The target is an HTH CENPB-type domain-containing protein from Pleosporales.

Target sequence, possibly a single domain: MGAEYIAGYNRIPLSEAVRIAQNSESGVDHRLATFLESKLGEVWSKLQTQPNYILPPDEFALINYYRSRFGNNEIITKAIKRFWDNHRGSR

Starting minibinder sequence: SSVRVSRLYVWLQSYADMARDPELLRELAEDSTEEDIRKFIRNLRAEIDELFEEARDEFESEEEFEELAREMRATLRAMLIALLEEKNR

Modelled complex:
Amino acid sequence: MGAEYIAGYNRIPLSEAVRIAQNSESGVDHRLATFLESKLGEVWSKLQTQPNYILPPDEFALINYYRSRFGNNEIITKAIKRFWDNHRGSR
Amino acid sequence: SSVRVSRLYVWLQSYADMARDPELLRELAEDSTEEDIRKFIRNLRAEIDELFEEARDEFESEEEFEELAREMRATLRAMLIALLEEKNR
Repeated sequence: MGAEYIAGYNRIPLSEAVRIAQNSESGVDHRLATFLESKLGEVWSKLQTQPNYILPPDEFALINYYRSRFGNNEIITKAIKRFWDNHRGSR
Repeated sequence: SSVRVSRLYVWLQSYADMARDPELLRELAEDSTEEDIRKFIRNLRAEIDELFEEARDEFESEEEFEELAREMRATLRAMLIALLEEKNR
């Protein structure tokens, strides 16, 4: 219970995990980094296979975290633009 | 800590980072008119204001709520200004 609870980044909302990483002044914990990279891989797969995929808010936050630390690219930019355009429409 | 409050802090950082990225902003502005950009920011601000109200009682204090809300409004204004600058460049 204790070890699983402490190790359980997959048991908290993705937005909380991203916030922890954002606040890691001295470097991101290895287990947290592995968790976020796994989540990024899931999002990346959806972006590559679903041309009109709209990022949910938590995945938008994850993508922006990645972009700010590791750089932008065309796929990430287009995904952000689709998220942006979705908020402007008939809402 | 609260998921709603954490989401607001993460969104603040996300938009602040975007506001400092001219290449991204240029891409976002490329196919949009100035009115489209102003409408985007207006709609986003309204959605975020609703999220703040949903989370109001989950902040540790009214001071924390007011400070974060002020920072978010300033960040969205900075993003609007930066988008318009890239549109008119």

All structures and changes in binding described here are computed predictions, not measurements.

Trial 1 makes the substitution M18F in binder helix 1, and predicted binding is weaker. M18 lies against target F60 and N64. The phenylalanine variant cannot be placed reliably, so a poor fit of the rigid ring is only a guess. The starting sequence remains the working design.

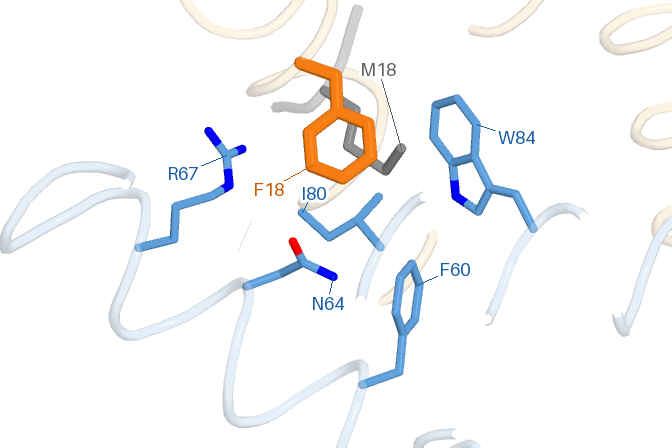
M18F, with the old side chain in gray, the new one in orange, and target F60, N64, R67, I80 and W84 in blue. Here and below, any dashes link polar atoms that lie close in one sampled model; some don't hold up in repeat predictions, and the text doesn't count them.

In trial 2, F40N in helix 3 raises predicted affinity sharply. F40 rests on target W84 and R88; the smaller asparagine still touches W84 and hydrogen-bonds to its backbone. In helix 1, binder V10 now reaches target Q22, while binder W11 meets target F60 and hydrogen-bonds to the backbone of target P57. The gain may reflect both a satisfied backbone group and a better-seated helix 1. F40N enters the working design.

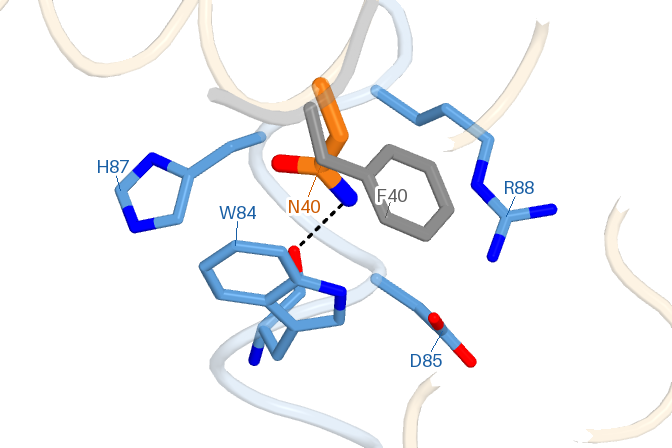
F40N beside target W84, D85, H87 and R88.

Trial 3, L83M in helix 4, scores about level with the working design. Either side chain lies against target W84, suggesting that both hydrophobic shapes cover the ring adequately. L83 stays.

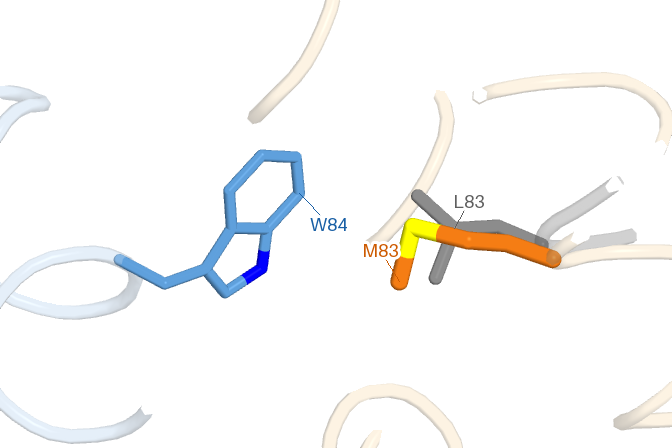
L83M with target W84.

Trial 4 tests K39R in helix 3, and predicted binding is essentially unchanged. Lysine and arginine carry the same charge, and each only grazes target R88. The substitution is not kept.

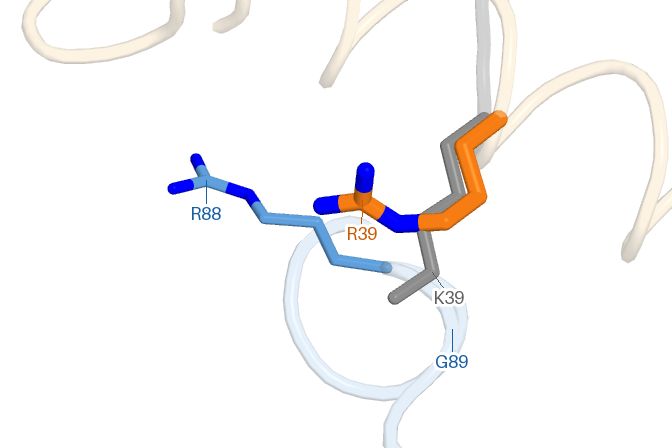
K39R near target R88 and G89.

N43H, also in helix 3, ranks about the same in trial 5. Asparagine hydrogen-bonds to the backbone of target H87 and R88, whereas histidine leans on target R91. One interaction may offset the loss of the other, and N43 is retained.

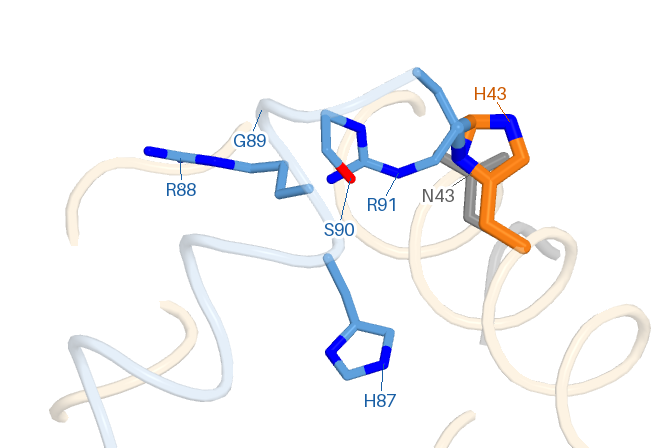
N43H alongside target residues H87 through R91.

Trial 6 places S1H at the binder's N-terminus and scores below the working design. Serine only brushes target E16, while histidine touches and hydrogen-bonds to target R19, and binder S6 gains a bond to E16. However, binder V10 leaves target Q22, binder L28 leaves target I80, and W11 loses its bond to target P57. The new contact may pull the binder out of position.

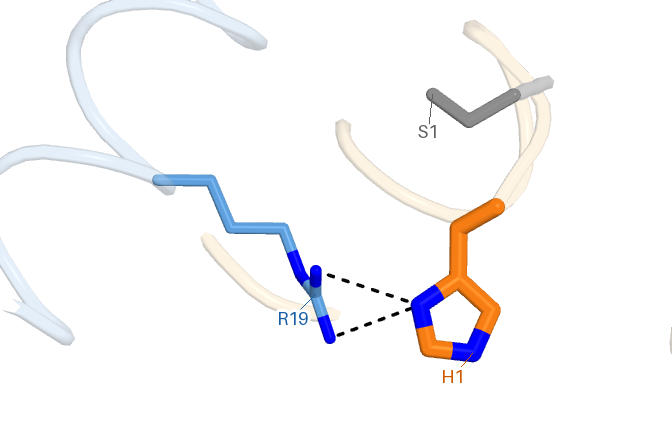
S1H and target R19, with the old binder laid onto the new pose.

With M18V in trial 7, predicted affinity falls steeply. The short, branched valine hardly reaches target N64 and R67, where methionine lies against F60 and N64. Binder W11 also loses its target F60 contact and P57 bond. New contacts from binder S14 to target N64 and binder D36 to target R88 apparently cannot replace methionine's reach.

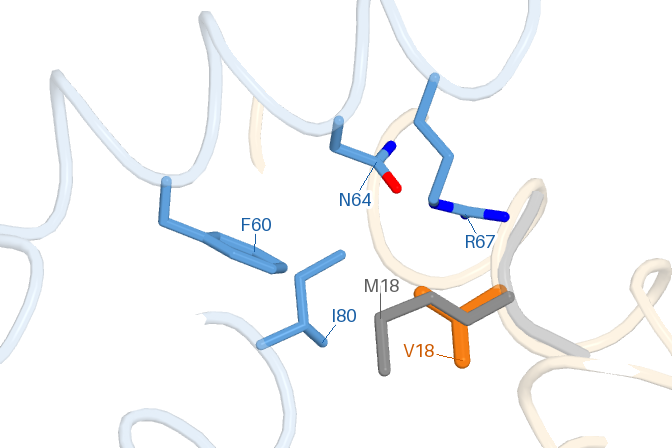
M18V among target F60, N64, R67 and I80.

Trial 8, E50R in helix 3, leaves predicted affinity about where it is. Neither residue holds a lasting contact with the target, which probably explains why reversing the charge matters so little. Binder D36 picks up target R88, but the substitution is not carried forward.

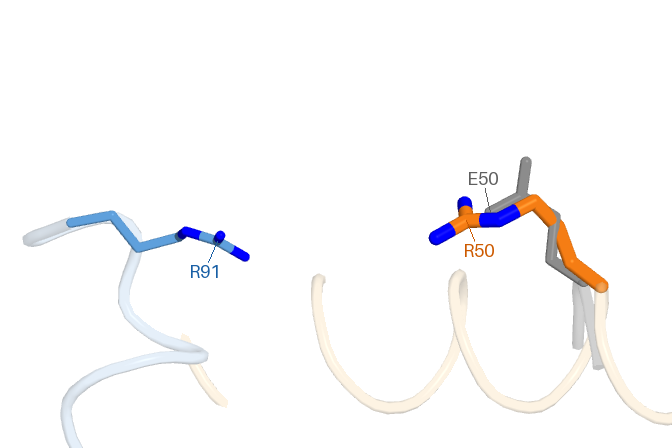
E50R with target R91.

In trial 9, S6R in helix 1 is computed to be strongly unfavorable. Serine touches target E16 and hydrogen-bonds to target R19; arginine trades that bond for a salt bridge with E16. Binder V10 loses target V18, and W11 loses its target P57 bond and F60 contact. The long side chain seems to buy its charge pair at the expense of the helix's fit.

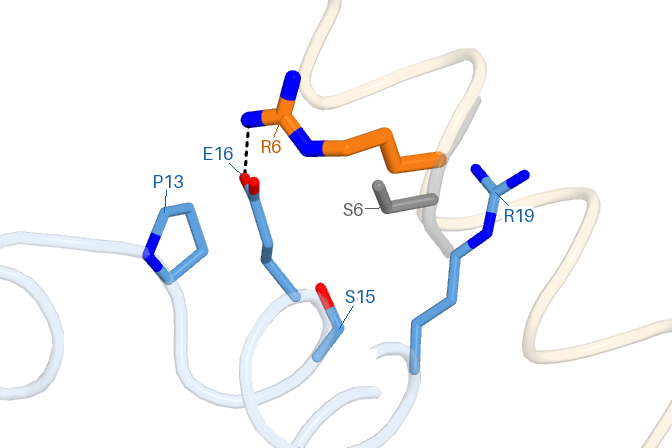
S6R amid target P13, S15, E16 and R19.

Trial 10 introduces Y15V in helix 1, which ranks lower. The tyrosine ring rests on target F60, while valine finds no stable partner. Binder S6, S14 and D36 add contacts, but V10 parts from target Q22 and W11's bond to target P57 disappears. Lost aromatic packing is a likely cause.

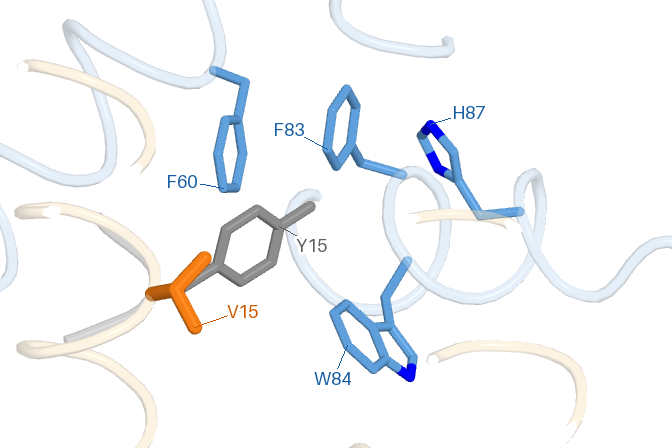
Y15V with target F60, F83, W84 and H87.

Predicted binding is much weaker with V10Q, the helix 1 substitution of trial 11. Valine nestles among target V18, R19, Q22 and A61. Glutamine stays there, adds target S15 and hydrogen-bonds to Q22, yet binder S6 loses its bond to R19, and W11 its target P57 bond and F60 contact. A longer, polar side chain probably fits this partly hydrophobic site poorly.

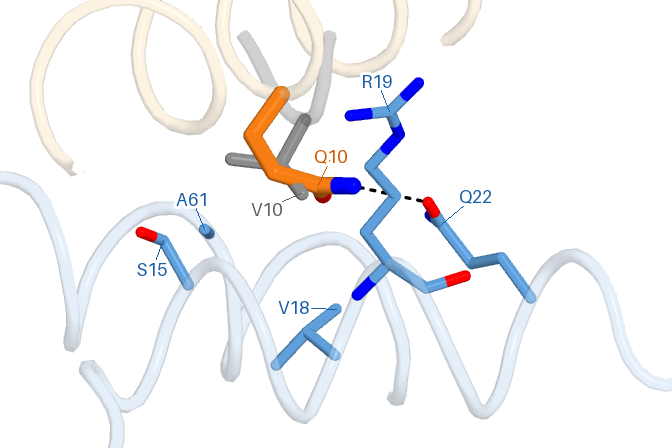
V10Q among target S15, V18, R19, Q22 and A61.

Trial 12, S32F in the loop after helix 2, scores far below the working design. Serine merely skims target R88; phenylalanine lies on target W84 and D85, and binder D31 gains a salt bridge with target K81. Meanwhile binder L28 loses target I80, and W11 loses its target P57 bond and F60 contact. Making room for the ring may shift both helices.

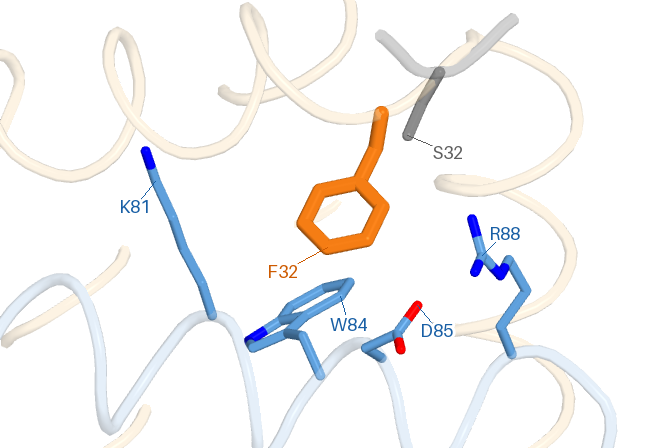
S32F beside target K81, W84, D85 and R88.

Trial 13 makes S14T in helix 1, and predicted affinity falls. Both residues touch target F60 and N64, but with threonine, binder V10 leaves target A61 and W11 again gives up its F60 contact and P57 bond. The helix may sit too close here to accept an extra methyl group.

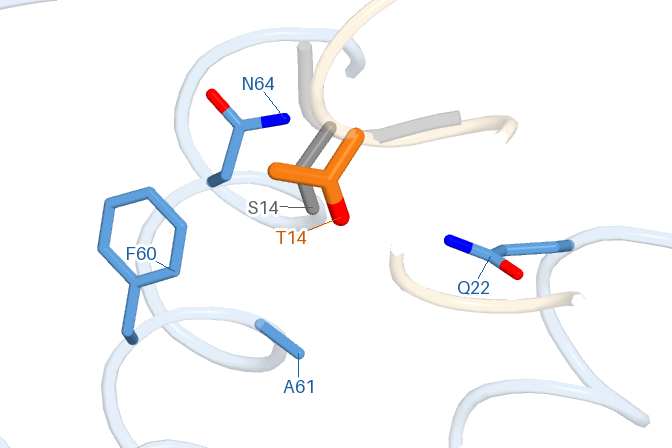
S14T with target Q22, F60, A61 and N64.

Y15T ranks far lower than the working design in trial 14. Like valine, threonine loses the ring's contact with target F60 and finds no steady replacement. Binder S14 also leaves F60, V10 leaves target Q22, and W11's bond to target P57 breaks. Both substitutions suggest that a short, branched residue cannot span this gap.

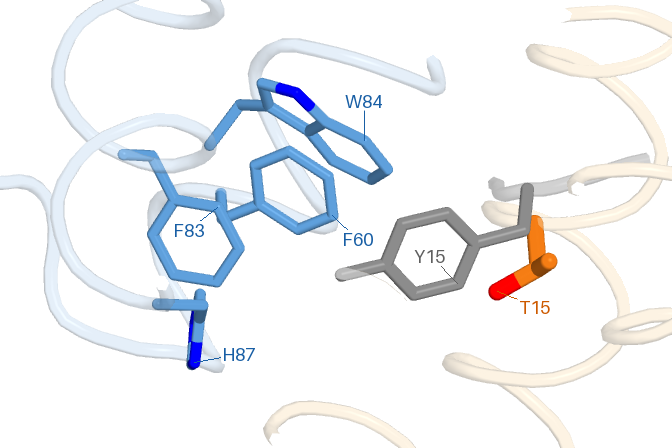
Y15T near target F60, F83, W84 and H87.

In trial 15, M18G is computed to be highly unfavorable. Glycine removes the side chain that meets target F60 and N64 and tends to destabilize helices. Either could matter, but the modelled complex is too uncertain to tell.

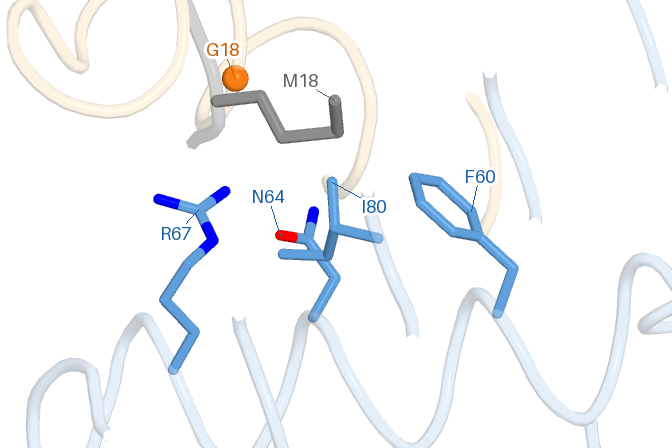
M18G with target F60, N64, R67 and I80.

Trial 16, Y9F in helix 1, makes no appreciable difference to predicted binding. Both rings lie against target R19, so the hydroxyl appears dispensable. The working design keeps Y9.

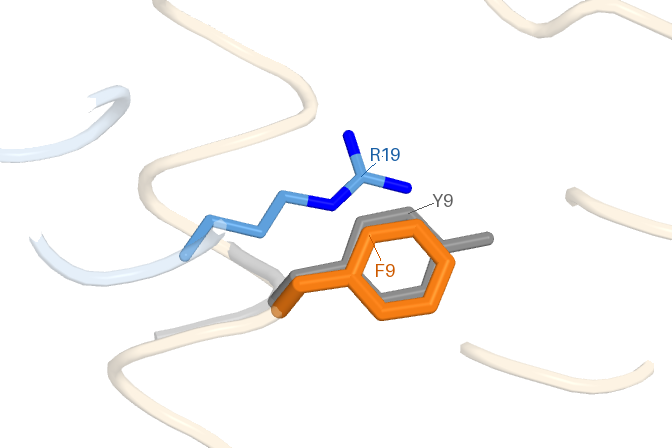
Y9F next to target R19.

Trial 17 puts L24R in helix 2, and predicted binding is far weaker. Leucine makes a hydrophobic contact with target I80. A positive charge may be unwelcome there, near target R67, but no dependable structure is available to show it.

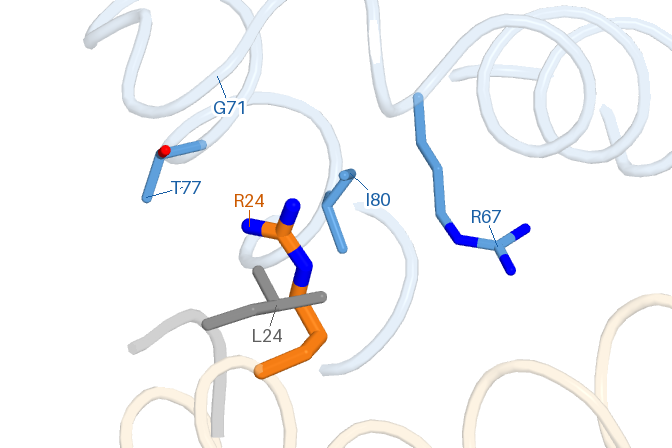
L24R among target R67, G71, T77 and I80.

In trial 18, R7V in helix 1 scores above the working design. Arginine forms a salt bridge with target D58, whereas valine only brushes target S15 and P57. Binder S6 now touches S15 and switches its hydrogen bond from target R19 to E16. A smaller residue may let the helix settle, though the contacts do not clearly explain the gain. R7V is kept.

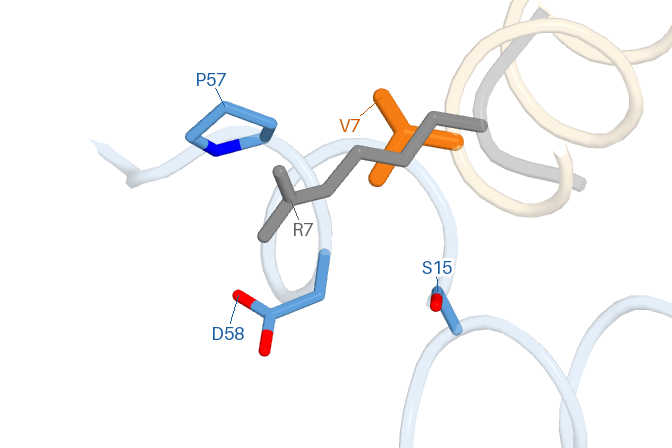
R7V with target S15, P57 and D58.

The best design overall carries F40N and R7V, has a confidently predicted interface, and ranks far higher than the start: SSVRVSVLYVWLQSYADMARDPELLRELAEDSTEEDIRKNIRNLRAEIDELFEEARDEFESEEEFEELAREMRATLRAMLIALLEEKNR

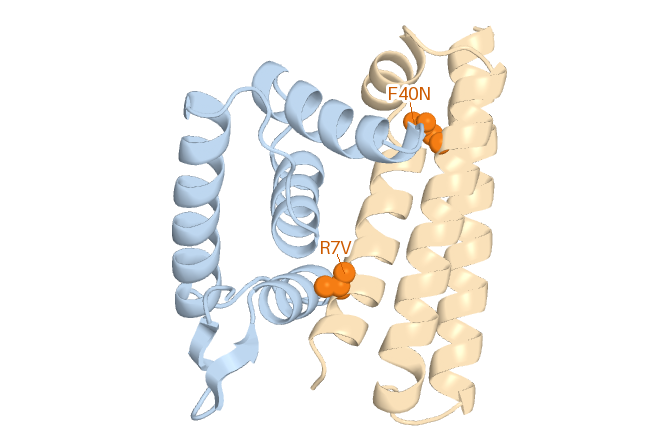
The final complex, with the target pale blue, the binder pale orange, and the side chains changed by R7V and F40N as orange spheres.

The predictions favor a binder whose helix 1 fits closely against the target. That means a compact hydrophobic residue at binder position 10 for target V18 and A61, small serines at 6 and 14, and W11, an aromatic Y15 and a long, flexible M18 around target F60. Position 9 accepts either ring tried, and position 7 does better with valine than with a salt-bridging arginine. The hydrogen bond from binder W11 to the target P57 backbone looks like a sign of good seating, since every lower-ranking variant with a reliable structure loses it.

Beyond helix 1, the predictions favor hydrophobic residues at binder 24 and 28 against target I80, leucine or methionine at 83 against target W84, and especially asparagine over phenylalanine at 40, where it bonds to the W84 backbone. The changes tried at binder 39, 43 and 50 matter little. The predictions argue against extra bulk at 1, 6, 10, 14 or 32, short residues at 15 or 18, phenylalanine at 18 and arginine at 24. A new local contact tends not to pay when it loosens the modelled fit elsewhere.